The target was an HD domain-containing protein from Eubacteriales. Its site was a mostly helical surface, where a valine and a tyrosine lay among charged and polar side chains.

Target sequence: MDRQYTRIDSVRAVLDAALKAIPDEEKKRCAYVHLYGTGQAAAFLSMKRGGDRATAELAEIAGMLHDYAKYIEGGKEEHADRSARYAQVHLKELGEFSEAEIRLVCNAIAAHSSKDTVGSPFDEVLKDADEMQHYFRNPVEEHYFRHERVQQLLREFGIRA

Starting design, a 63-residue minibinder: MTKEEIKEFIEEMKKKKRLTPFEFMKLKYLLVETMDEELFDALNELFGEAIEKAKKLKEEEKQ

The two are predicted to dock like this:
């Protein structure tokens, strides 16, 4: 084995099992792209803002799980609180996380739909990663481009769009 | 389940040395569904205890 085992591997196994069970192929593809994409964006953004690798790991996990309930349960209702509950259960059962780490991730997930408020720096990484993933998935789409949060991210990255 | 039924479930599960797979599934379901903070805290405490009991039993089986 050439690759180090990490806690991301444990979370990936949980997420893959849940997403594989989604019967609608388009919804399944969208879930994979959005959850894993937001996770990668959160890890990158955390480190860009000075976070260490341990914090980036937790940011990636938060992104991977942030909309879990939306895709697993269906419906278009806000699922931030329910996704945080799923994350609580999964992370606690895995037994690889401290209570403080679980609380950090779950609080960020519970807060991620409150885009008009400013949370902790960790909470803001997830909110920004969520918006960033939406924008970069289709950069010609006007809806996310016009969001103030996206405009602030483009300025932070030095991107003229 | 009503708030009282959930409290009764918690008290029953606390008396057990090991929860069955079905009881774990029900506990995880309640943890996701329960928005009442006091009930969630009690369910979460029970969940942590149940995981620790299961871990201890597996360690003893290896000896």
């Amino acid at each position: 084995m050439d690759r180090q085992y990490t806690r991301i591997d444990s979370v990936r196994a949980v997420l893959d099992a849940a997403l594989k069970a989604i019967p609608d192929e388009e919804k399944k593809r969208c879930a994979y792209v959005h959850l894993y994409g937001t996770g990668q964006a959160a890890a990158f953004l955390s480190m860009k803002r000075g976070g260490d690798r341990a914090t980036a790991e937790l940011a990636e996990i938060a992104g991977m799980l942030h909309d879990y309930a939306k895709y697993i349960e269906g419906g278009k209702e806000e699922h931030a609180d329910r996704s945080a509950r799923y994350a609580q259960v999964h992370l606690k059962e895995l037994g690889e996380f401290s209570e403080a780490e679980i609380r950090l991730v779950c609080n960020a997930i519970a807060a991620h739909s409150s885009k008009d408020t400013v949370g902790s720096p960790f909470d803001e990484v997830l909110k920004d990663a969520d918006e960033m993933q939406h924008y970069f998935r289709n950069p010609v789409e006007e809806h996310y481009f016009r969001h103030e949060r996206v405009q602030q991210l483009l300025r932070e990255f030095g991107i003229r769009a | 389940m009503t708030k009282e039924e959930i409290k009764e479930f918690i008290e029953e599960m606390k008396k057990k040395k090991r929860l069955t797979p079905f009881e774990f599934m029900k506990l995880k379901y309640l943890l996701v569904e329960t928005m009442d903070e006091e009930l969630f805290d009690a369910l979460n405490e029970l969940f942590g205890e149940a995981i620790e009991k299961a871990k201890k039993l597996k360690e003893e089986e290896k000896q």

All structures and binding changes described here were computed, not measured. Each round was built on and compared with the reference, the best design up to that point.

## Round 1

K28Q/I51T replaced binder Lys28 in helix 2, which touched target Val89 and formed a salt bridge with Glu93, and binder Ile51 in helix 3, which rested against target Lys92. Following these replacements, predicted binding was reduced. The variant could not be placed reliably; losing either the charge pair or nonpolar bulk may have mattered.

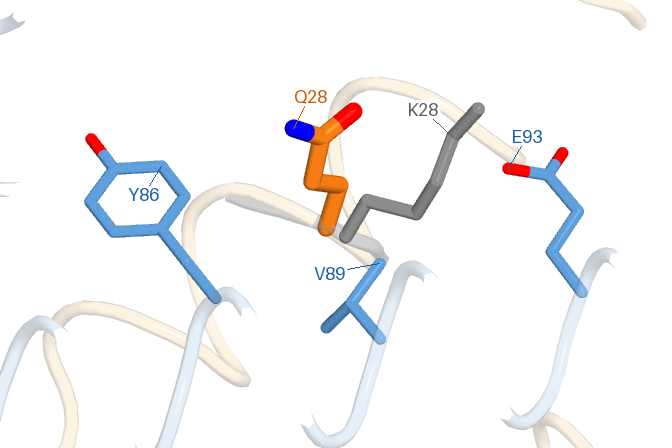
K28Q overlaid on the reference pose, with the old side chain gray, the new one orange, and target Tyr86, Val89 and Glu93 blue. In every panel, a dashed line is a polar contact in that particular model; a bond that most other predictions lack is treated as absent in the text.

## Round 2

L31H/V32M altered binder helix 2, where Leu31 contacted target Val89 and Val32 met target Arg85 and Tyr86. The computed verdict was detrimental. No dependable complex emerged, though polar histidine plausibly suited the target valine less than leucine did.

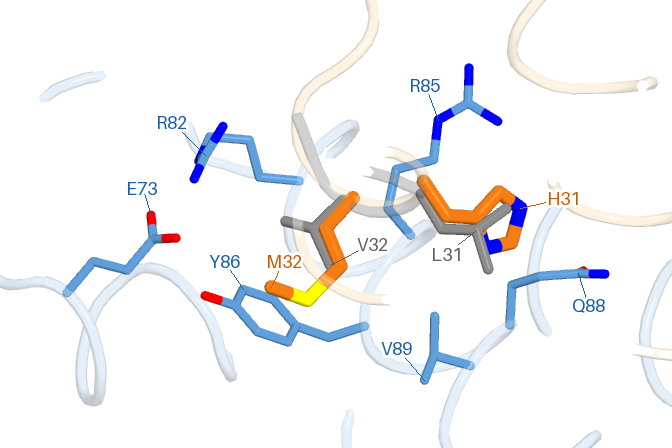
L31H/V32M overlaid on the reference pose near target Arg85, Tyr86 and Val89.

## Round 3

V32L/F40Y enlarged binder Val32, beside target Arg85 and Tyr86, and added a hydroxyl to Phe40 in helix 3, which lay against target Arg85 and Gln88. Scoring suggested poorer predicted binding. The geometry was uncertain, and neither replacement could be singled out.

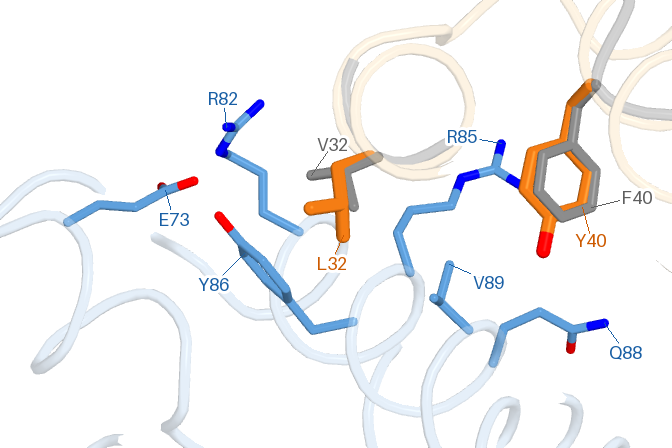
V32L/F40Y overlaid on the reference pose near target Arg85, Tyr86 and Gln88.

## Round 4

F47D replaced the ring in binder helix 3 that covered target Val89 and Lys92. Following F47D, modelled binding was reduced. New contacts were unresolved, but a short, charged aspartate probably could not cover the valine and the lysine's hydrocarbon stem.

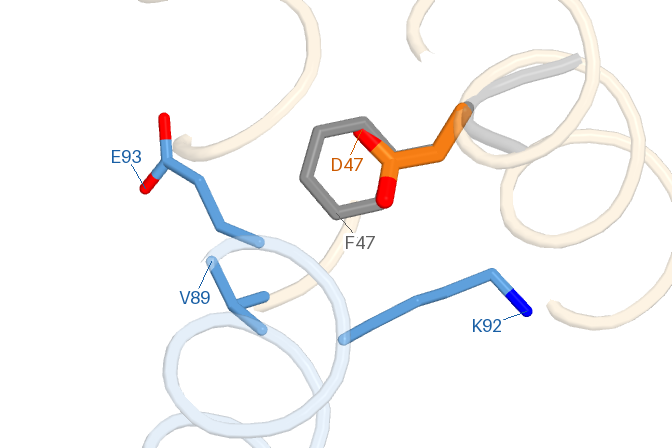
F47D overlaid on the reference pose near target Val89, Lys92 and Glu93.

## Round 5

F47T put threonine in place of the same ring over target Val89 and Lys92. The prediction was unfavorable. Although no reliable pose resulted, threonine is neutral, suggesting that loss of the ring mattered even without added charge.

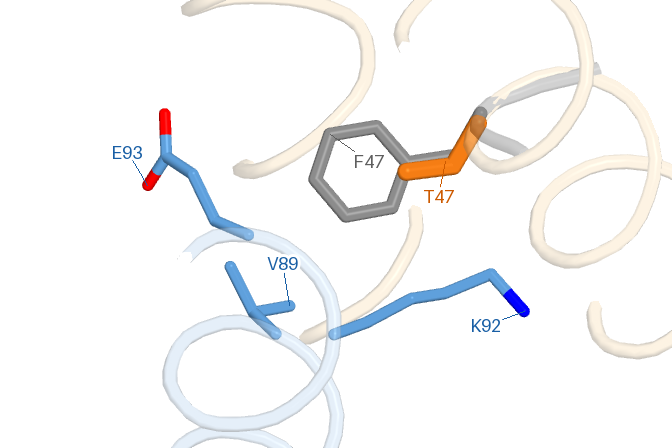
F47T overlaid on the reference pose near target Val89, Lys92 and Glu93.

## Round 6

F24K/M35K replaced binder Phe24 in helix 2, which had no stable target contact, and loop residue Met35, which grazed target Arg85. Scoring pointed to better predicted binding, and the variant became the reference. Neither lysine made a consistent contact, so their interactions did not explain the gain.

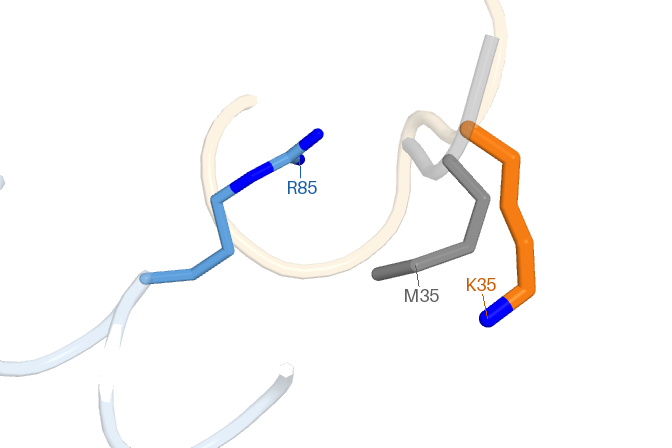
M35K beside target Arg85.

## Round 7

R18E/F47I changed binder Arg18, a loop residue without lasting target contact, and Phe47, now against target Val89, Lys92 and Glu93. Following this pair, predicted binding fell sharply. The binder's placement was uncertain; branched isoleucine may have lacked the ring's reach, although the charge reversal could also have contributed.

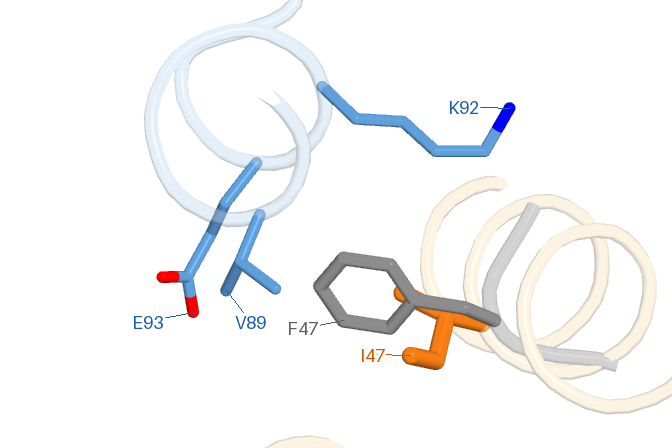
F47I overlaid on the reference pose near target Val89, Lys92 and Glu93.

## Round 8

L31F/F40Y replaced binder Leu31, which touched target Val89 and now made a backbone hydrogen bond to Arg85, and binder Phe40, against target Arg85 and Gln88. The computed verdict was strongly detrimental. Crowding by larger side chains was possible, but no trustworthy structure confirmed it.

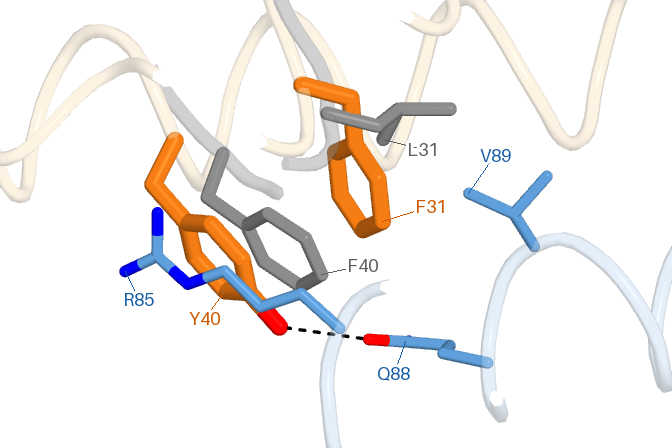
L31F/F40Y with target Arg85, Gln88 and Val89.

## Round 9

V32F/N44Q enlarged binder Val32, against target Arg85 and Tyr86, and lengthened Asn44 in helix 3, which hydrogen-bonded to target Gln88 and touched Lys92. Scoring suggested much poorer modelled binding. Contacts could not be assigned; the ring may have been too bulky, or the longer amide misaligned.

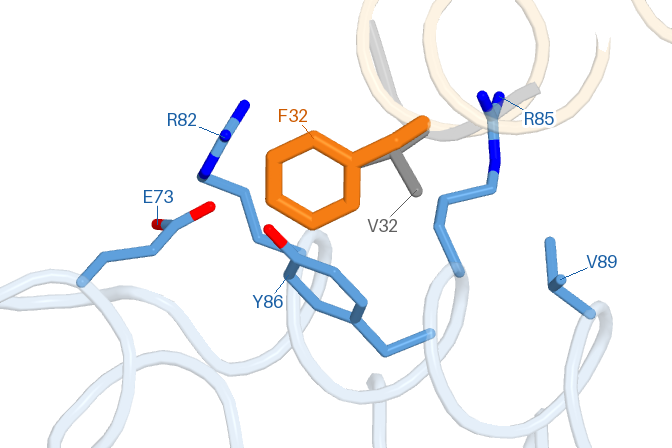
V32F overlaid on the reference pose near target Arg85 and Tyr86.

## Round 10

L31S/F47Y changed binder Leu31 and Phe47, both in contact with target Val89. Following these replacements, expected binding was greatly reduced. No pose was convincing, but both added polarity around a valine that probably preferred nonpolar neighbors.

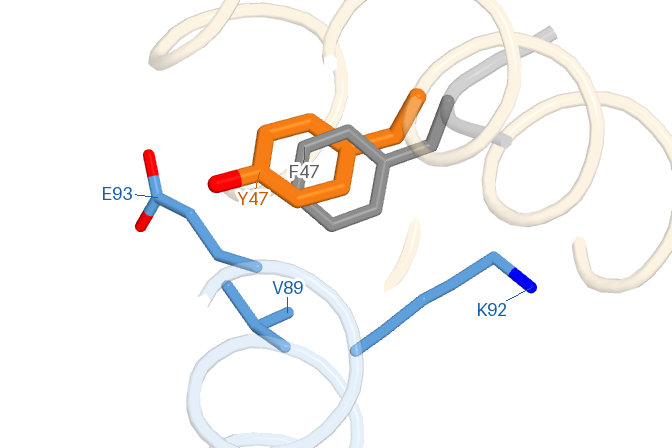
F47Y overlaid on the reference pose near target Val89, Lys92 and Glu93.

## Round 11

K28W/E33Q replaced binder Lys28, paired with target Glu93, and Glu33 in helix 2, paired with target Arg82 but close to the like-charged Glu73. The variant was predicted to be highly detrimental. Its arrangement remained unclear, though removing the charges behind both salt bridges was a likely cost.

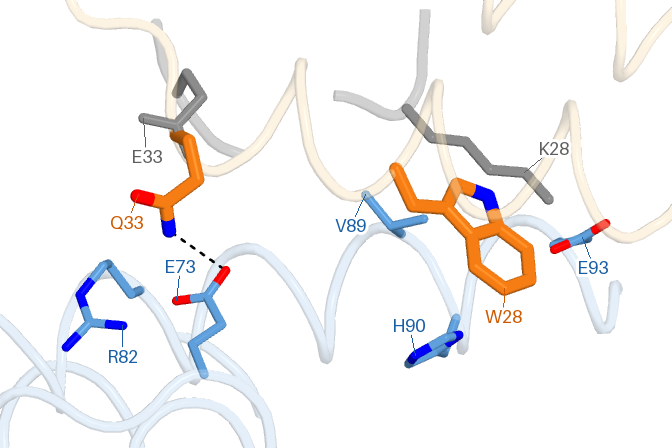
K28W/E33Q with target Glu73, Arg82, Val89 and Glu93.

## Round 12

T34N/F47I altered binder loop residue Thr34, which made a backbone hydrogen bond to target Arg85, and Phe47, over target Val89, Lys92 and Glu93. Scoring indicated much weaker predicted binding. No reliable complex was obtained. Sharing F47I with round 7 cast suspicion on that replacement without isolating it.

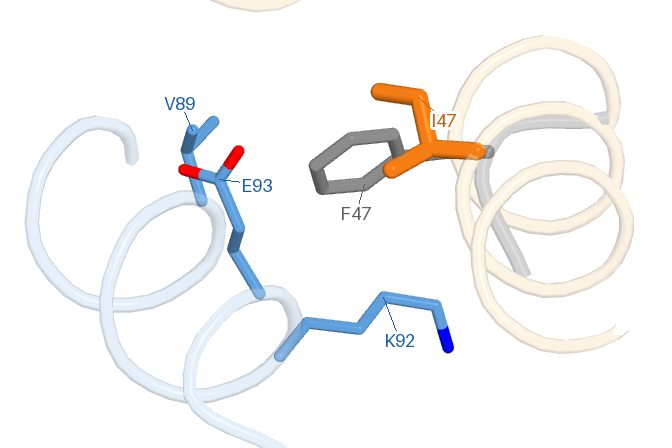
F47I overlaid on the reference pose near target Val89, Lys92 and Glu93.

## Round 13

F40T/N44E replaced binder Phe40, against target Arg85 and Gln88, and Asn44, against target Gln88 and Lys92. Following F40T/N44E, computed binding dropped steeply. New contacts were uncertain; lost aromatic surface or the added charge could have been responsible.

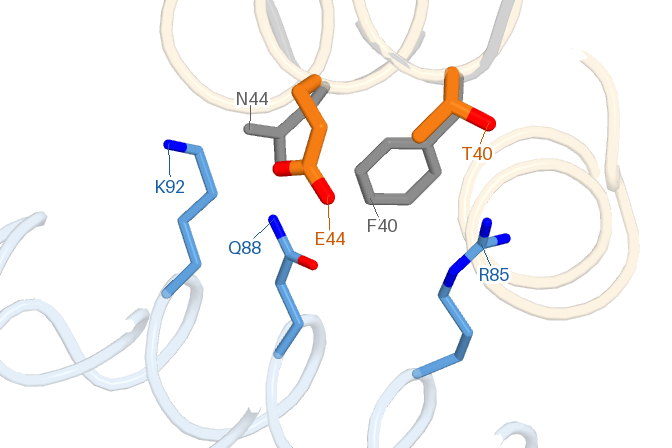
F40T/N44E overlaid on the reference pose near target Arg85, Gln88 and Lys92.

## Round 14

E33N/I51A neutralized binder Glu33, the partner of target Arg82, and shortened Ile51, which leaned on target Lys92. The modelled verdict was strongly unfavorable. Without a dependable pose, loss of the salt bridge and of nonpolar contact both remained plausible causes.

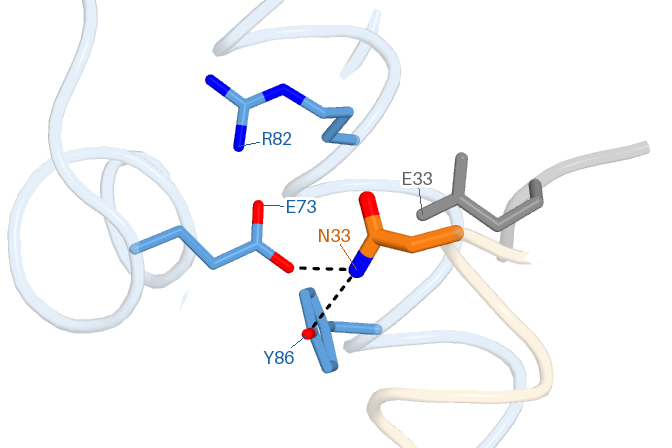
E33N with target Glu73, Arg82 and Tyr86.

## Round 15

E33D/N44F shortened binder Glu33, near target Arg82 and Glu73, and replaced Asn44, which hydrogen-bonded to target Gln88 and touched Lys92. Scoring suggested much better predicted binding, and this variant became the reference.

Binder Asp33 kept the salt bridge to target Arg82 without lying close to Glu73. Binder Phe44 lay against target Gln88 and Lys92, while binder Glu37 gained a salt bridge to target Arg85. Reduced repulsion and broader packing may both have helped, but their contributions were not separated.

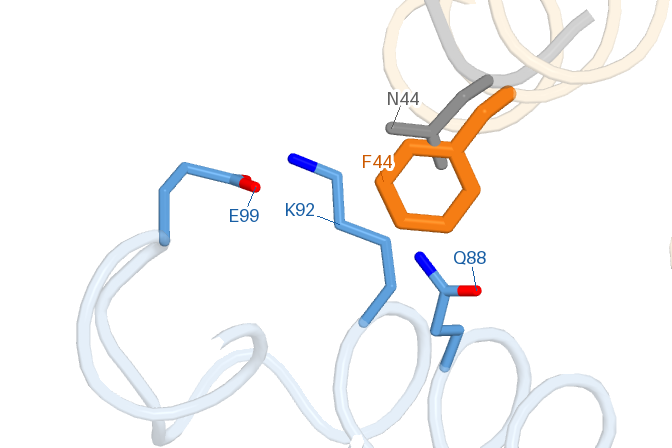
N44F with target Gln88, Lys92 and Glu99.

## Round 16

D33N/F40Y replaced binder Asp33, paired with target Arg82, and Phe40, against target Arg85 and Gln88. Following this pair, predicted binding was greatly reduced. Asn33 only brushed target Arg82 and Arg85, and binder Glu37 lost its salt bridge. Tyr40 retained the ring contacts and added a hydrogen bond to target Gln88, apparently too little to offset the lost charge pairs.

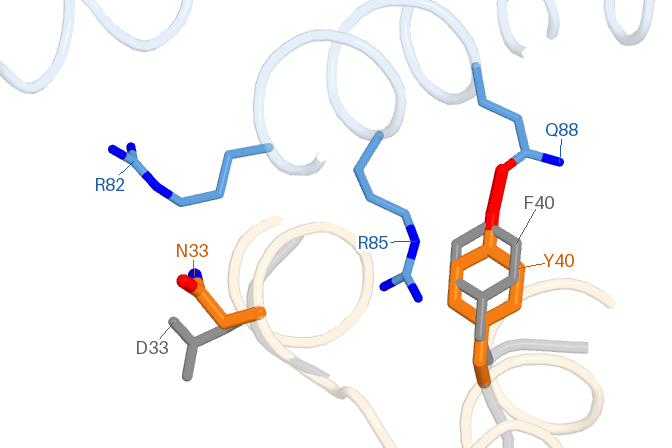
D33N/F40Y with target Arg82, Arg85 and Gln88.

## Round 17

F40L exchanged the binder ring against target Arg85 and Gln88 for leucine. The computed verdict was detrimental. Leu40 reached only Arg85, and binder Glu37 again lost its salt bridge. Binder Val32 gained a backbone hydrogen bond to target Arg85 and Phe44 reached target Val89, but these seemingly did not compensate.

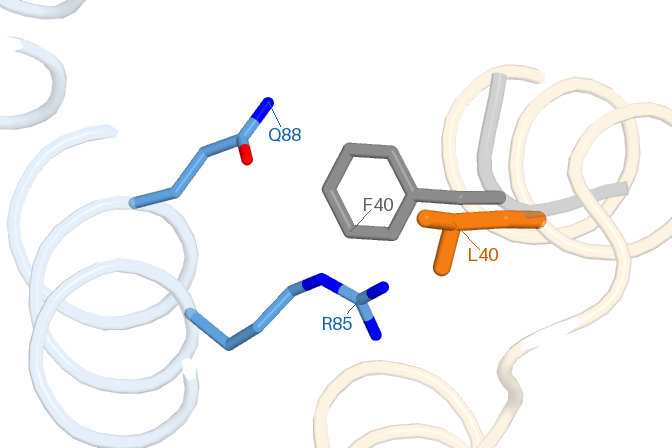
F40L with target Arg85 and Gln88.

## Round 18

F44Y added a hydroxyl to binder Phe44, which rested on target Gln88 and Lys92. Scoring suggested better modelled binding, and the replacement was kept. Tyr44 preserved those contacts and also touched and hydrogen-bonded to target Glu99. This probably outweighed the loss of backbone hydrogen bonds from binder Leu31 and Thr34 to target Arg85.

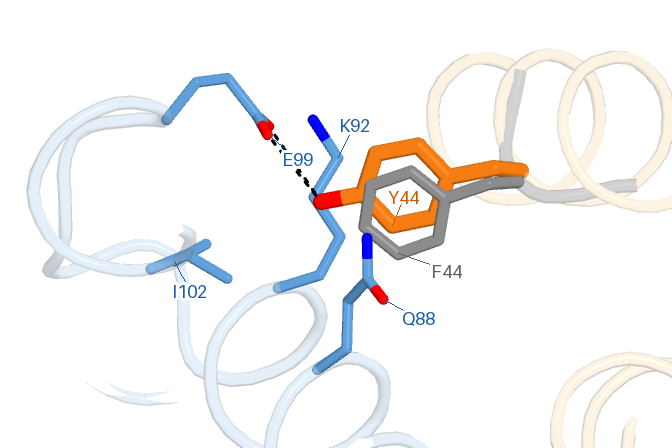
F44Y with target Gln88, Lys92, Glu99 and Ile102.

## The design and its interface

The best design came from round 18 and carried F24K/E33D/M35K/N44Y. It was predicted to bind far better than the start, with a confidently modelled interface.

Its sequence: MTKEEIKEFIEEMKKKKRLTPFEKMKLKYLLVDTKDEELFDALYELFGEAIEKAKKLKEEEKQ

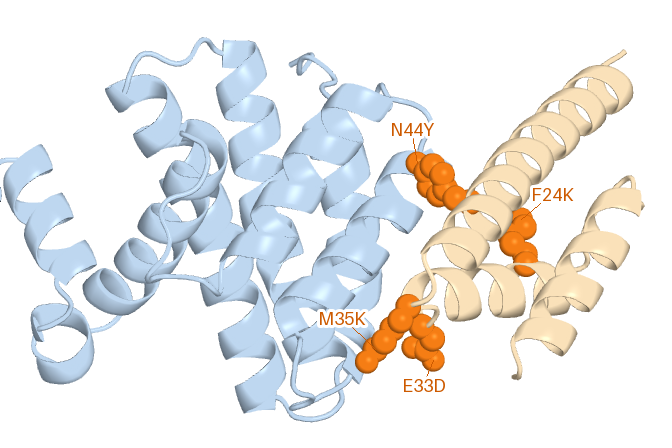
The whole final complex, with the target pale blue, the binder pale orange and side chains differing from the start as orange spheres.

The predictions favored aromatic side chains along binder helix 3: Phe40 against target Arg85 and Gln88, Phe47 over target Val89, Lys92 and Glu93, and Tyr44 across target Gln88 and Lys92, with its hydroxyl reaching Glu99. Nonpolar Leu31, Val32 and Ile51 completed the binder's packing, although these were only varied in pairs.

Around that core, the preferred design matched charges: binder Lys28 with target Glu93, the short Asp33 with Arg82, and Glu37 with Arg85. Binder Lys35 also paired with target Glu78 in the final model, a contact absent when it was introduced.

The predictions most directly disfavored small polar or acidic residues at binder position 47 and leucine at 40. Paired replacements argued more tentatively against neutralizing 28 or 33, enlarging 32, shrinking 51, replacing Leu31, or placing tyrosine at 40 or isoleucine at 47.